Researcher: A histidine sits among leucines and alanines on a helical face of the target, a DUF2384 domain-containing protein from Alphaproteobacteria.

The target sequence is MITEQDEGFLNSPGAIRLRAGLNLAKRWSLGTAQVSAVLALTEDQSQRLGDTDVLADTLRPDQIERLDLLLSIHASLKTLFTEDERVYGWMRKPNGAFGGISAIKLCLRDGKEGIETVHSYLAAMVAG

The starting minibinder, 73 residues long, is MSKKEEIEEFFEKYMMFVVMAIAGEVPSISQIKRLVKMAKELLKDEFDDEAEKKQLKKILKFLEEKLEEENEN

Predicted complex (target, then binder):
């Protein structure tokens, strides 16, 4: 119904996705430098982390793909676990599938390839 | 539209629901009800892919729990 609140219509889809990614990074306890590294942000982009509408318009396709992969990782975890602590904790805990490091550390260490590895692992877990 | 395409459409809408929630957008009860209705309708029919059926059931359970929390204020 069009009679509901429409505050969501004021935000662009790209800005919403970026805000989601930034909030997700906070839940994973990533600092500003780690957020910039995992999304491959330039120094200029990193200076704009406080202005998601502007920053979202500057993202390149490879940065958008990293963002979308991270959001997909989170969506997979929400499918697998009902409790937030398990959802966010899974990314932080050492994992034998990743050589004993956490999924977060793998993403930071290997960049996009690390993110793709975590994404593929969780997609397989969801598929059963 | 095929059953497989309908399931893919549901997962895309669910993905957007998850994205909006963590972005700090408060999901409306009507959005949750709509997703629950879609999931229930899809589960009435036979599934070719057992993994997709299990995934859909897990999502439905999660959405129903969210809906109950919102109704119990």
């Amino acid at each position: 119904m069009i009679t509901e609140q429409d505050e969501g219509f004021l935000n662009s889809p790209g800005a919403i996705r970026l805000r989601a990614g930034l909030n997700l990074a906070k839940r994973w306890s990533l600092g500003t430098a780690q957020v910039s590294a995992v999304l491959a942000l330039t120094e200029d982009q990193s200076q704009r982390l406080g202005d998601t509408d502007v920053l979202a318009d500057t993202l390149r396709p490879d940065q958008i793909e990293r963002l979308d992969l991270l959001l997909s990782i989170h969506a997979s975890l929400k499918t697998l676990f009902t409790e937030d602590e398990r959802v966010y904790g899974w990314m932080r805990k050492p994992n034998g599938a990743f050589g004993g490091i956490s999924a977060i550390k793998l993403c930071l260490r290997d960049g996009k390839e690390g993110i793709e590895t975590v994404h593929s692992y969780l997609a397989a877990m969801v598929a059963g | 539209m095929s059953k497989k395409e309908e399931i893919e459409e549901f997962f895309e809408k669910y993905m957007m629901f998850v994205v909006m929630a963590i972005a700090g957008e408060v999901p409306s009860i009507s959005q949750i009800k709509r997703l629950v209705k879609m999931a229930k309708e899809l589960l009435k029919d036979e599934f070719d892919d057992e993994a997709e059926k299990k995934q859909l059931k897990k999502i439905l359970k999660f959405l129903e729990e969210k809906l109950e929390e919102e109704n119990e204020n």

How do they meet?

Modeller: Structures and binding outcomes alike are computer predictions here, not measurements. On the binder's first helix, Ile22 rests against that histidine, His74, and target Ala20, Leu24 and Tyr88. Binder Met15, Val18, Val19 and Ala23 extend the nonpolar patch, while the third helix reaches target Lys78, Val126 and Ala127. Each candidate is built on, and compared with, the best design so far: the template.

Researcher: What does p.Ser30Pro do in the binder's second helix?

Modeller: It scores about level with the template, which stays. Neither serine nor the rigid proline keeps steady contact with the target. Elsewhere, binder Ile22 leaves target Tyr88 at no evident cost.

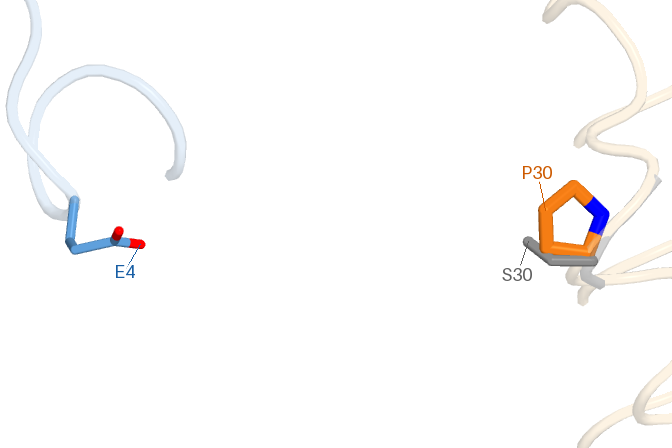
The p.Ser30Pro edit near target Glu4, with the old side chain gray, the new one orange and target residues blue. Each close-up shows one of several predicted models, with close polar atoms joined by dashes; the description keeps to bonds found in a majority of the models.

Researcher: And p.Ser30Leu?

Modeller: Predicted binding is essentially unchanged, so serine remains. The larger, nonpolar leucine finds no lasting partner either. Binder Met15 gains target Ala75, while binder Ile22 loses target Tyr88.

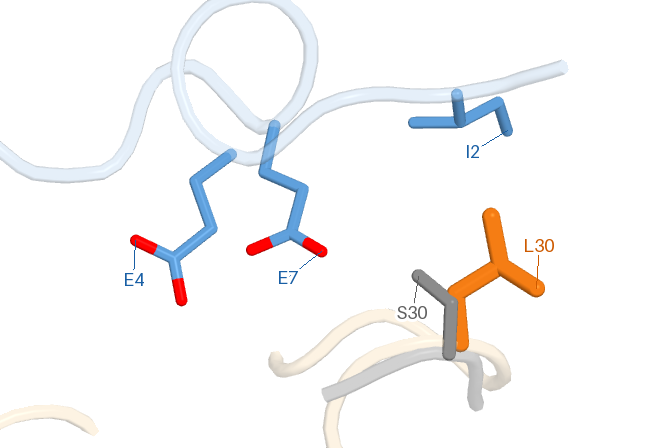
The p.Ser30Leu edit with target Ile2, Glu4 and Glu7.

Researcher: What about p.Glu65Asp in the third helix?

Modeller: It roughly ties with the template and is not kept. Glutamate only grazes target Thr82, and the shorter aspartate has no stable contact. Binder Ile22 also loses target His74 and Tyr88.

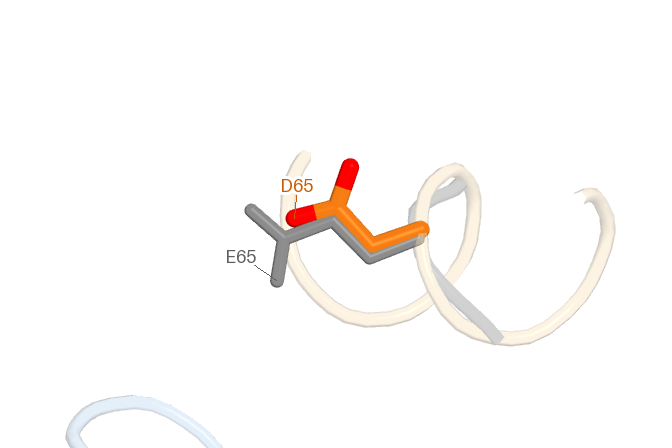
The p.Glu65Asp edit, with the old binder laid onto the new pose and no target residue close enough to draw.

Researcher: How does p.Ile22Phe fare in the first helix?

Modeller: It scores far below the template. Isoleucine fits among target Ala20, Leu24, His74 and Tyr88, with a backbone hydrogen bond to target Asn23. The candidate cannot be placed reliably, perhaps because the rigid ring is too bulky for that hollow.

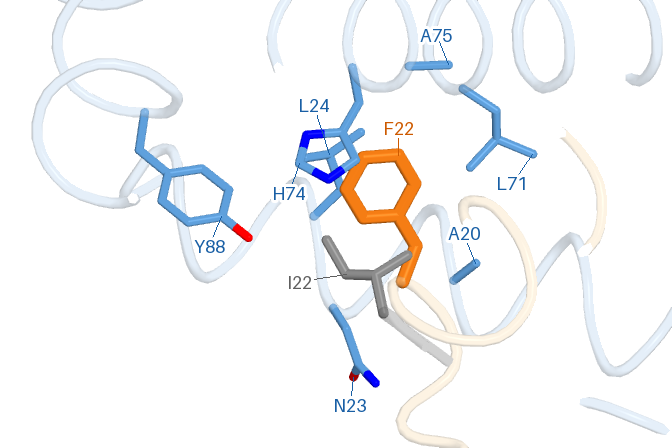
The p.Ile22Phe variant laid onto the earlier pose, with target Ala20, Asn23, Leu24, His74 and Tyr88.

Researcher: And p.Val19Leu, one turn earlier?

Modeller: This is expected to be a much weaker binder. Valine lies against target Arg17 and Leu71, whereas the leucine version has no dependable pose. Both are nonpolar, so size or branching may be the problem.

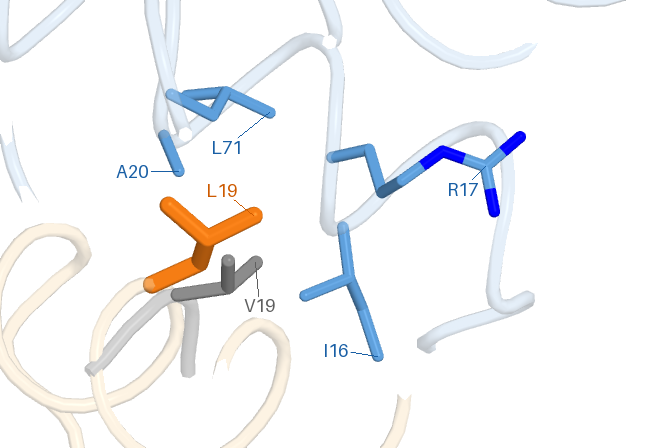
The p.Val19Leu edit with target Ile16, Arg17, Ala20 and Leu71.

Researcher: What comes of p.Ser30Ala?

Modeller: It scores much like the template, which stands. Alanine, like the other residues tried here, makes no persistent contact, suggesting that this position contributes little.

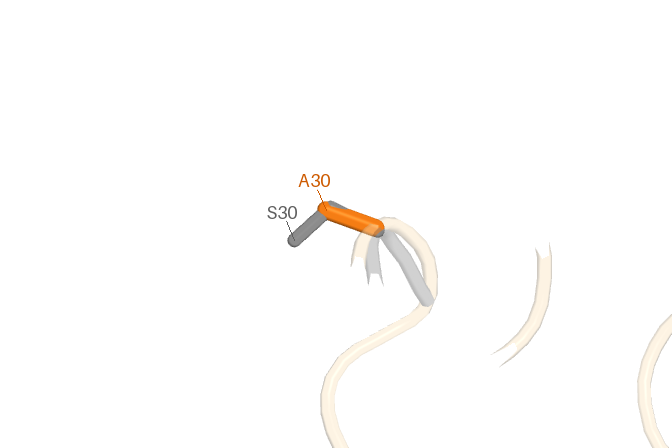
The p.Ser30Ala edit, with the old binder laid onto the new pose and no target residue within drawing range.

Researcher: How about p.Glu25His, in the loop after the first helix?

Modeller: It underperforms in silico. Glutamate hydrogen-bonds to target Asn11. Histidine may lack the reach or geometry to replace it, though the candidate's placement is too uncertain to tell.

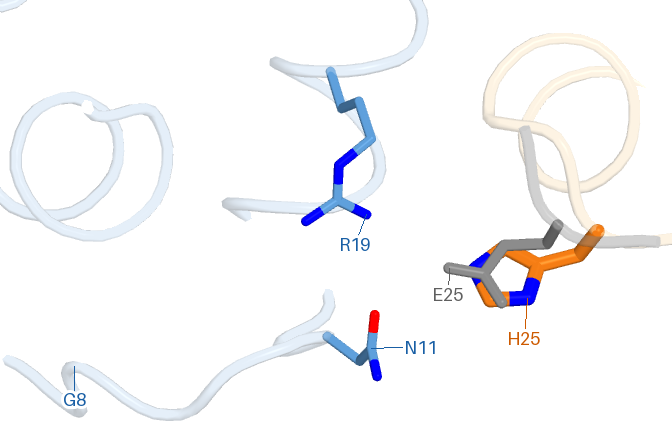
The p.Glu25His edit with target Gly8, Asn11 and Arg19.

Researcher: And p.Tyr14His in the first helix?

Modeller: Weaker binding is predicted, and no trustworthy pose emerges. Tyrosine only brushes target Lys78 and Thr79, so its contacts do not explain the drop.

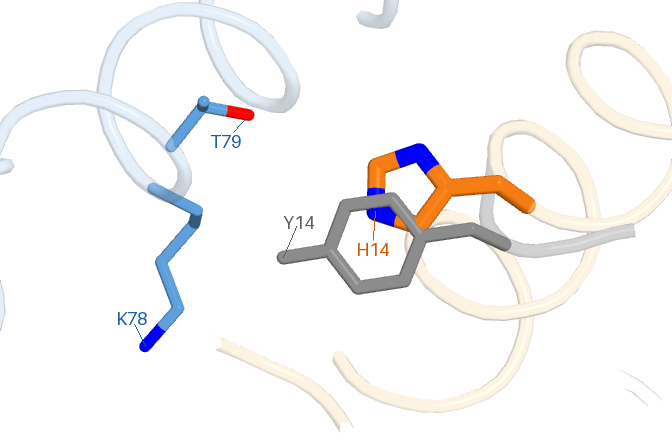
The p.Tyr14His edit with target Lys78 and Thr79.

Researcher: What does p.Val18Thr do, one turn along?

Modeller: It scores above the template and replaces it. Threonine keeps valine's contact with target Ala75 and adds Lys78. Its similar shape, now bearing a hydroxyl, plausibly suits this partly polar spot. Binder Gln55 also gains target Ala127, while binder Ile22 loses target Tyr88.

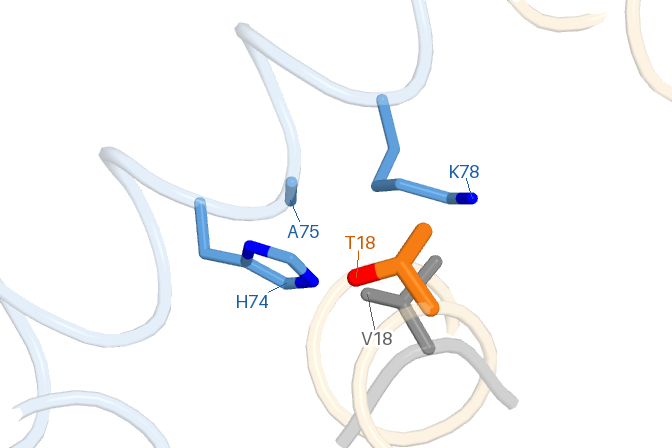
The p.Val18Thr edit with target His74, Ala75 and Lys78.

Researcher: What about p.Glu12Tyr, earlier in that helix?

Modeller: It outperforms the template by a wide margin in silico and is carried forward. Glutamate forms a salt bridge with target Arg17. Tyrosine instead lies against that arginine and hydrogen-bonds both to it and to the backbone of target Ser12. Binder Met16 and Ala23 now reach target Phe9, and Met16 also meets target Leu10, although binder Gln55 loses target Ala127. The added nonpolar packing probably contributes.

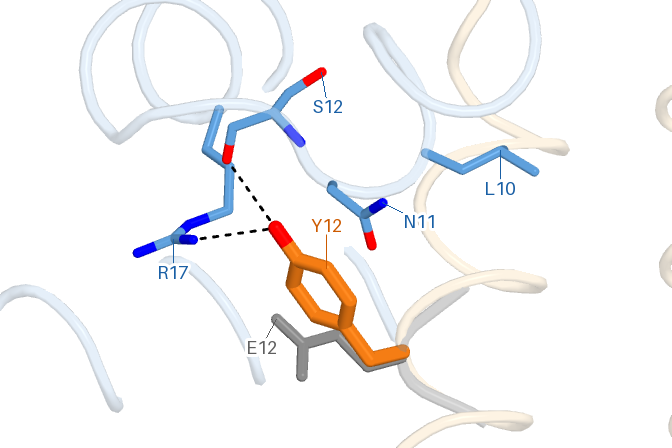
The p.Glu12Tyr edit with target Leu10, Asn11, Ser12 and Arg17.

Researcher: How do p.Val19Gln and p.Gln55Tyr fare together, in the first and third helices?

Modeller: The pair scores far below the template and yields no reliable arrangement. In the template, binder Val19 now nestles against target Phe9, Ala20 and His74, and binder Gln55 touches target Val126. A longer, polar residue may fit poorly at position 19, but neither edit is isolated.

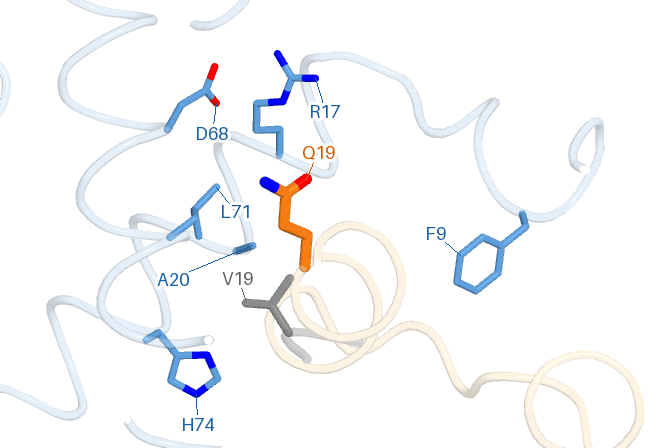
The p.Val19Gln edit with target Phe9, Arg17, Ala20, Leu71 and His74.

Researcher: And p.Lys54Arg in the third helix?

Modeller: The prediction hardly moves, so the template is retained. Arginine touches target Ala127 as lysine does and adds a hydrogen bond to its backbone. Binder Ile22 gains target Arg27 and binder Gln55 regains target Ala127, without clear benefit.

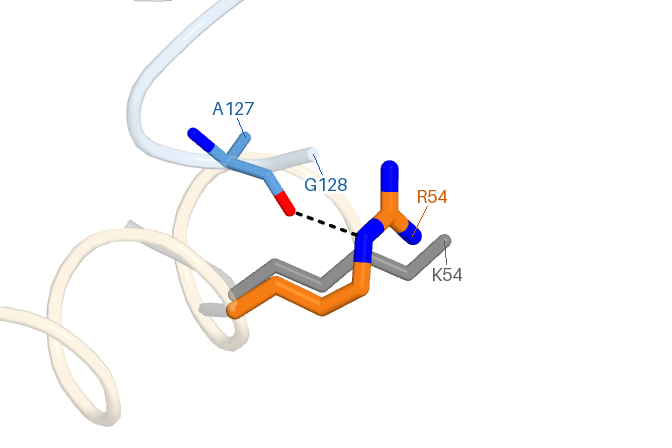
The p.Lys54Arg edit with target Ala127 and Gly128.

Researcher: What if p.Tyr12Phe accompanies p.Lys54Arg?

Modeller: That candidate is expected to be a stronger binder, and both edits enter the template. Phenylalanine gives up tyrosine's hydrogen bonds but rests against target Asn11 and Arg17, while binder Arg54 again bonds to the backbone of target Ala127. Target Leu10 gains binder Gln31 and loses binder Met16. Since the arginine alone changes little, the gain seems to need phenylalanine, either by itself or in combination.

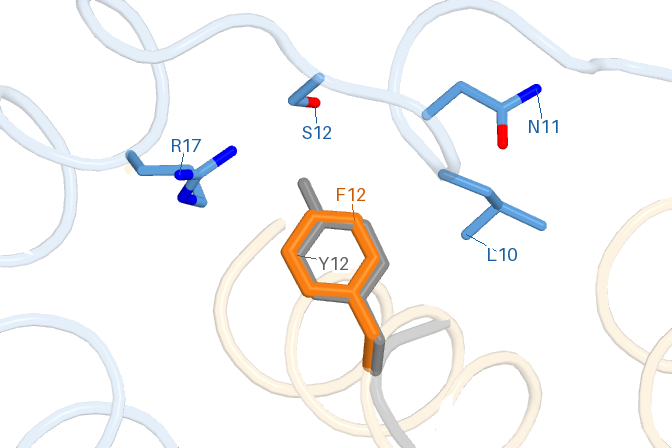
The p.Tyr12Phe edit with target Leu10, Asn11, Ser12 and Arg17.

Researcher: What does p.Met16Trp do in the first helix?

Modeller: It underperforms badly in silico. Methionine touches target Phe9 and Arg17, and tryptophan trades Phe9 for target Ile16. Binder Phe12 loses target Asn11 and Arg17, and binder Lys13 loses its hydrogen bond to Asn11. The bulky ring appears to displace its neighbours.

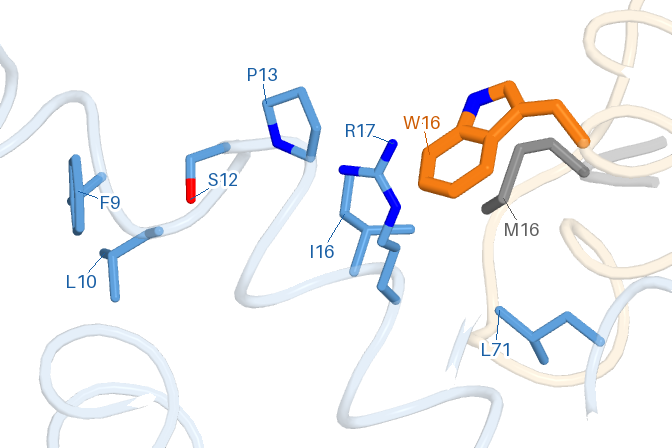
The p.Met16Trp edit with target Phe9, Leu10, Ile16 and Arg17.

Researcher: And p.Tyr14Asn?

Modeller: Much weaker binding is expected. In this template, tyrosine leans on target Ala75 and hydrogen-bonds to target Thr79. Asparagine is probably too short to do both, although there is no credible pose to inspect.

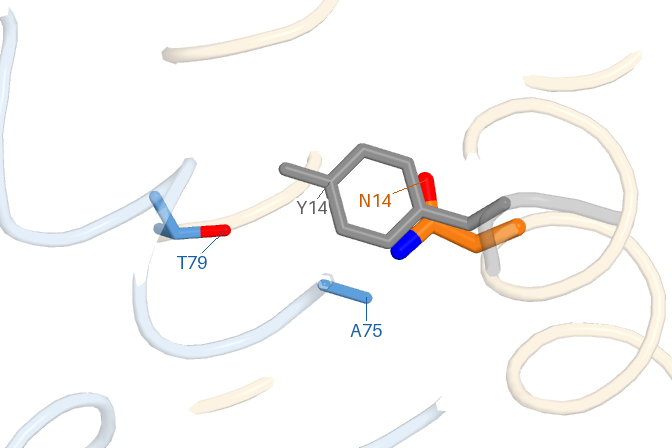
The p.Tyr14Asn edit with target Ala75 and Thr79.

Researcher: How about p.Phe12Tyr with p.Ile22Met?

Modeller: Together they score far below the template. Tyrosine swaps phenylalanine's packing for a hydrogen bond to target Arg17. Methionine keeps isoleucine's contacts and spreads onto target Ala20, Asn23 and His74. However, binder Met16 and Ala23 leave target Phe9, and binder Lys13 loses its bond to target Asn11. The earlier gap between tyrosine and phenylalanine is less severe, so methionine likely shares the blame.

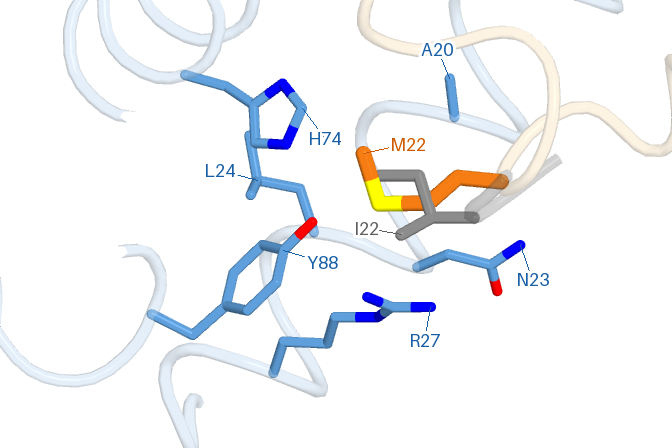
The p.Ile22Met edit with target Ala20, Asn23, Leu24, Arg27 and His74.

Researcher: What happens with p.Thr18Val and p.Met20Arg, both in the first helix?

Modeller: The candidate greatly underperforms in silico. Valine keeps target Ala75 but lacks threonine's contact with Lys78 and the hydrogen bond it now makes to target His74. The charged arginine meets target Ile16, whereas methionine touches target Phe9. The binder shifts, and its Phe12 and Lys13 lose contacts. Either edit could be responsible.

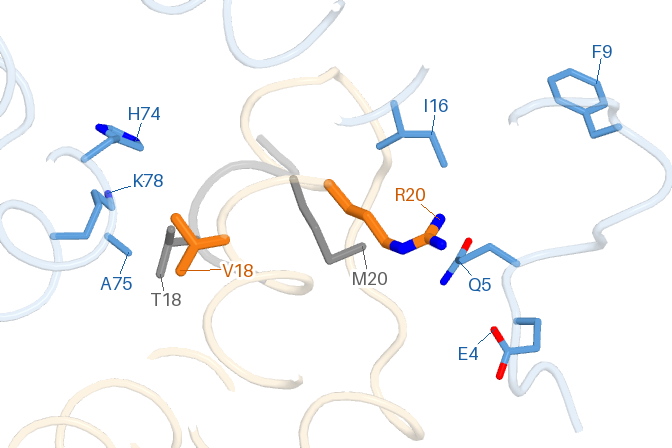
The p.Thr18Val and p.Met20Arg edits with target Phe9, Ile16, His74, Ala75 and Lys78.

Researcher: And p.Met15Phe in the same helix?

Modeller: It scores below the template. Methionine spans target Asp68, Leu71 and Ser72, while phenylalanine misses Asp68. The binder moves, taking its Phe12 off target Asn11 and Arg17, and its Lys13 off target Leu10. A flexible chain may follow this surface better than a ring.

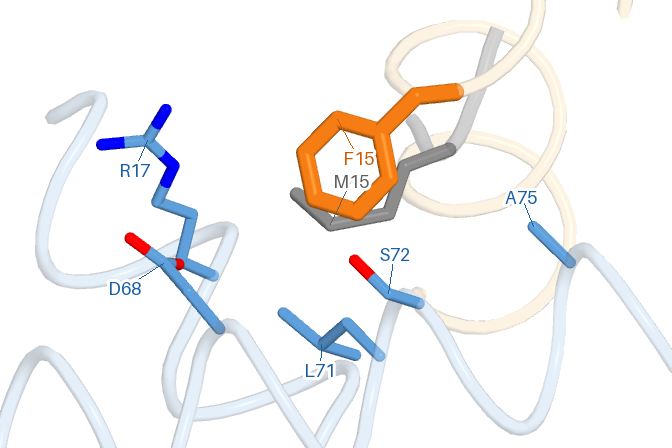
The p.Met15Phe edit with target Asp68, Leu71 and Ser72.

Researcher: What about p.Tyr14Leu?

Modeller: It is predicted to be a far weaker binder, with no settled position on the target. Leucine might touch target Ala75 as tyrosine does, but cannot replace the hydrogen bond to Thr79. Nonpolar bulk alone seems insufficient.

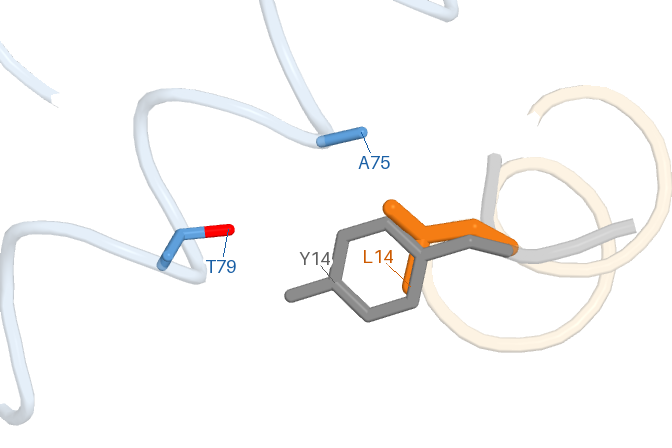
The p.Tyr14Leu variant laid onto the earlier pose, with target Ala75 and Thr79.

Researcher: Which design comes out best overall?

Modeller: The one carrying p.Glu12Phe, p.Val18Thr and p.Lys54Arg. It scores far above the starting design, and its interface is predicted with confidence.

Its sequence is MSKKEEIEEFFFKYMMFTVMAIAGEVPSISQIKRLVKMAKELLKDEFDDEAEKRQLKKILKFLEEKLEEENEN

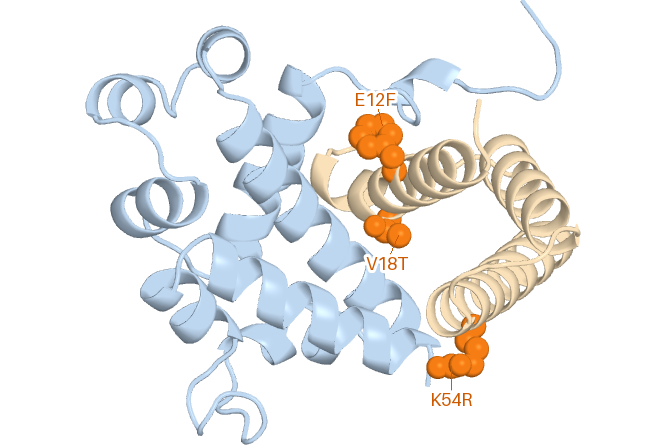
The whole final complex, with the target pale blue, the binder pale orange and side chains that differ from the start as orange spheres.

Researcher: What does this target want from a binder?

Modeller: The predictions favor a closely fitted first helix. Its core is the compact, branched pair Val19 and Ile22, covering target Phe9, Ala20, Leu24, Arg27 and His74. Around them lie flexible methionines, with binder Met15 on target Leu71, and binder Met16 and Met20 on target Phe9. Position 12 favors an aromatic ring against target Arg17, best as phenylalanine alongside binder Arg54. Hydroxyls suit binder Thr18 and Tyr14, which bond to target His74 and Thr79 respectively.

In support, binder Lys13 and Arg34 form salt bridges with target Glu7, and the third helix covers target Val126 and Ala127. The edits tried at binder positions 30 and 65 make little difference.

The predictions argue against longer or bulkier side chains at binder positions 19 and 22, aromatic rings at 15 and 16, histidine at 25, and replacing Tyr14. They favor preserving the fit along target Phe9 to Asn11, since candidates that give up that fit score lower even when they gain contacts elsewhere.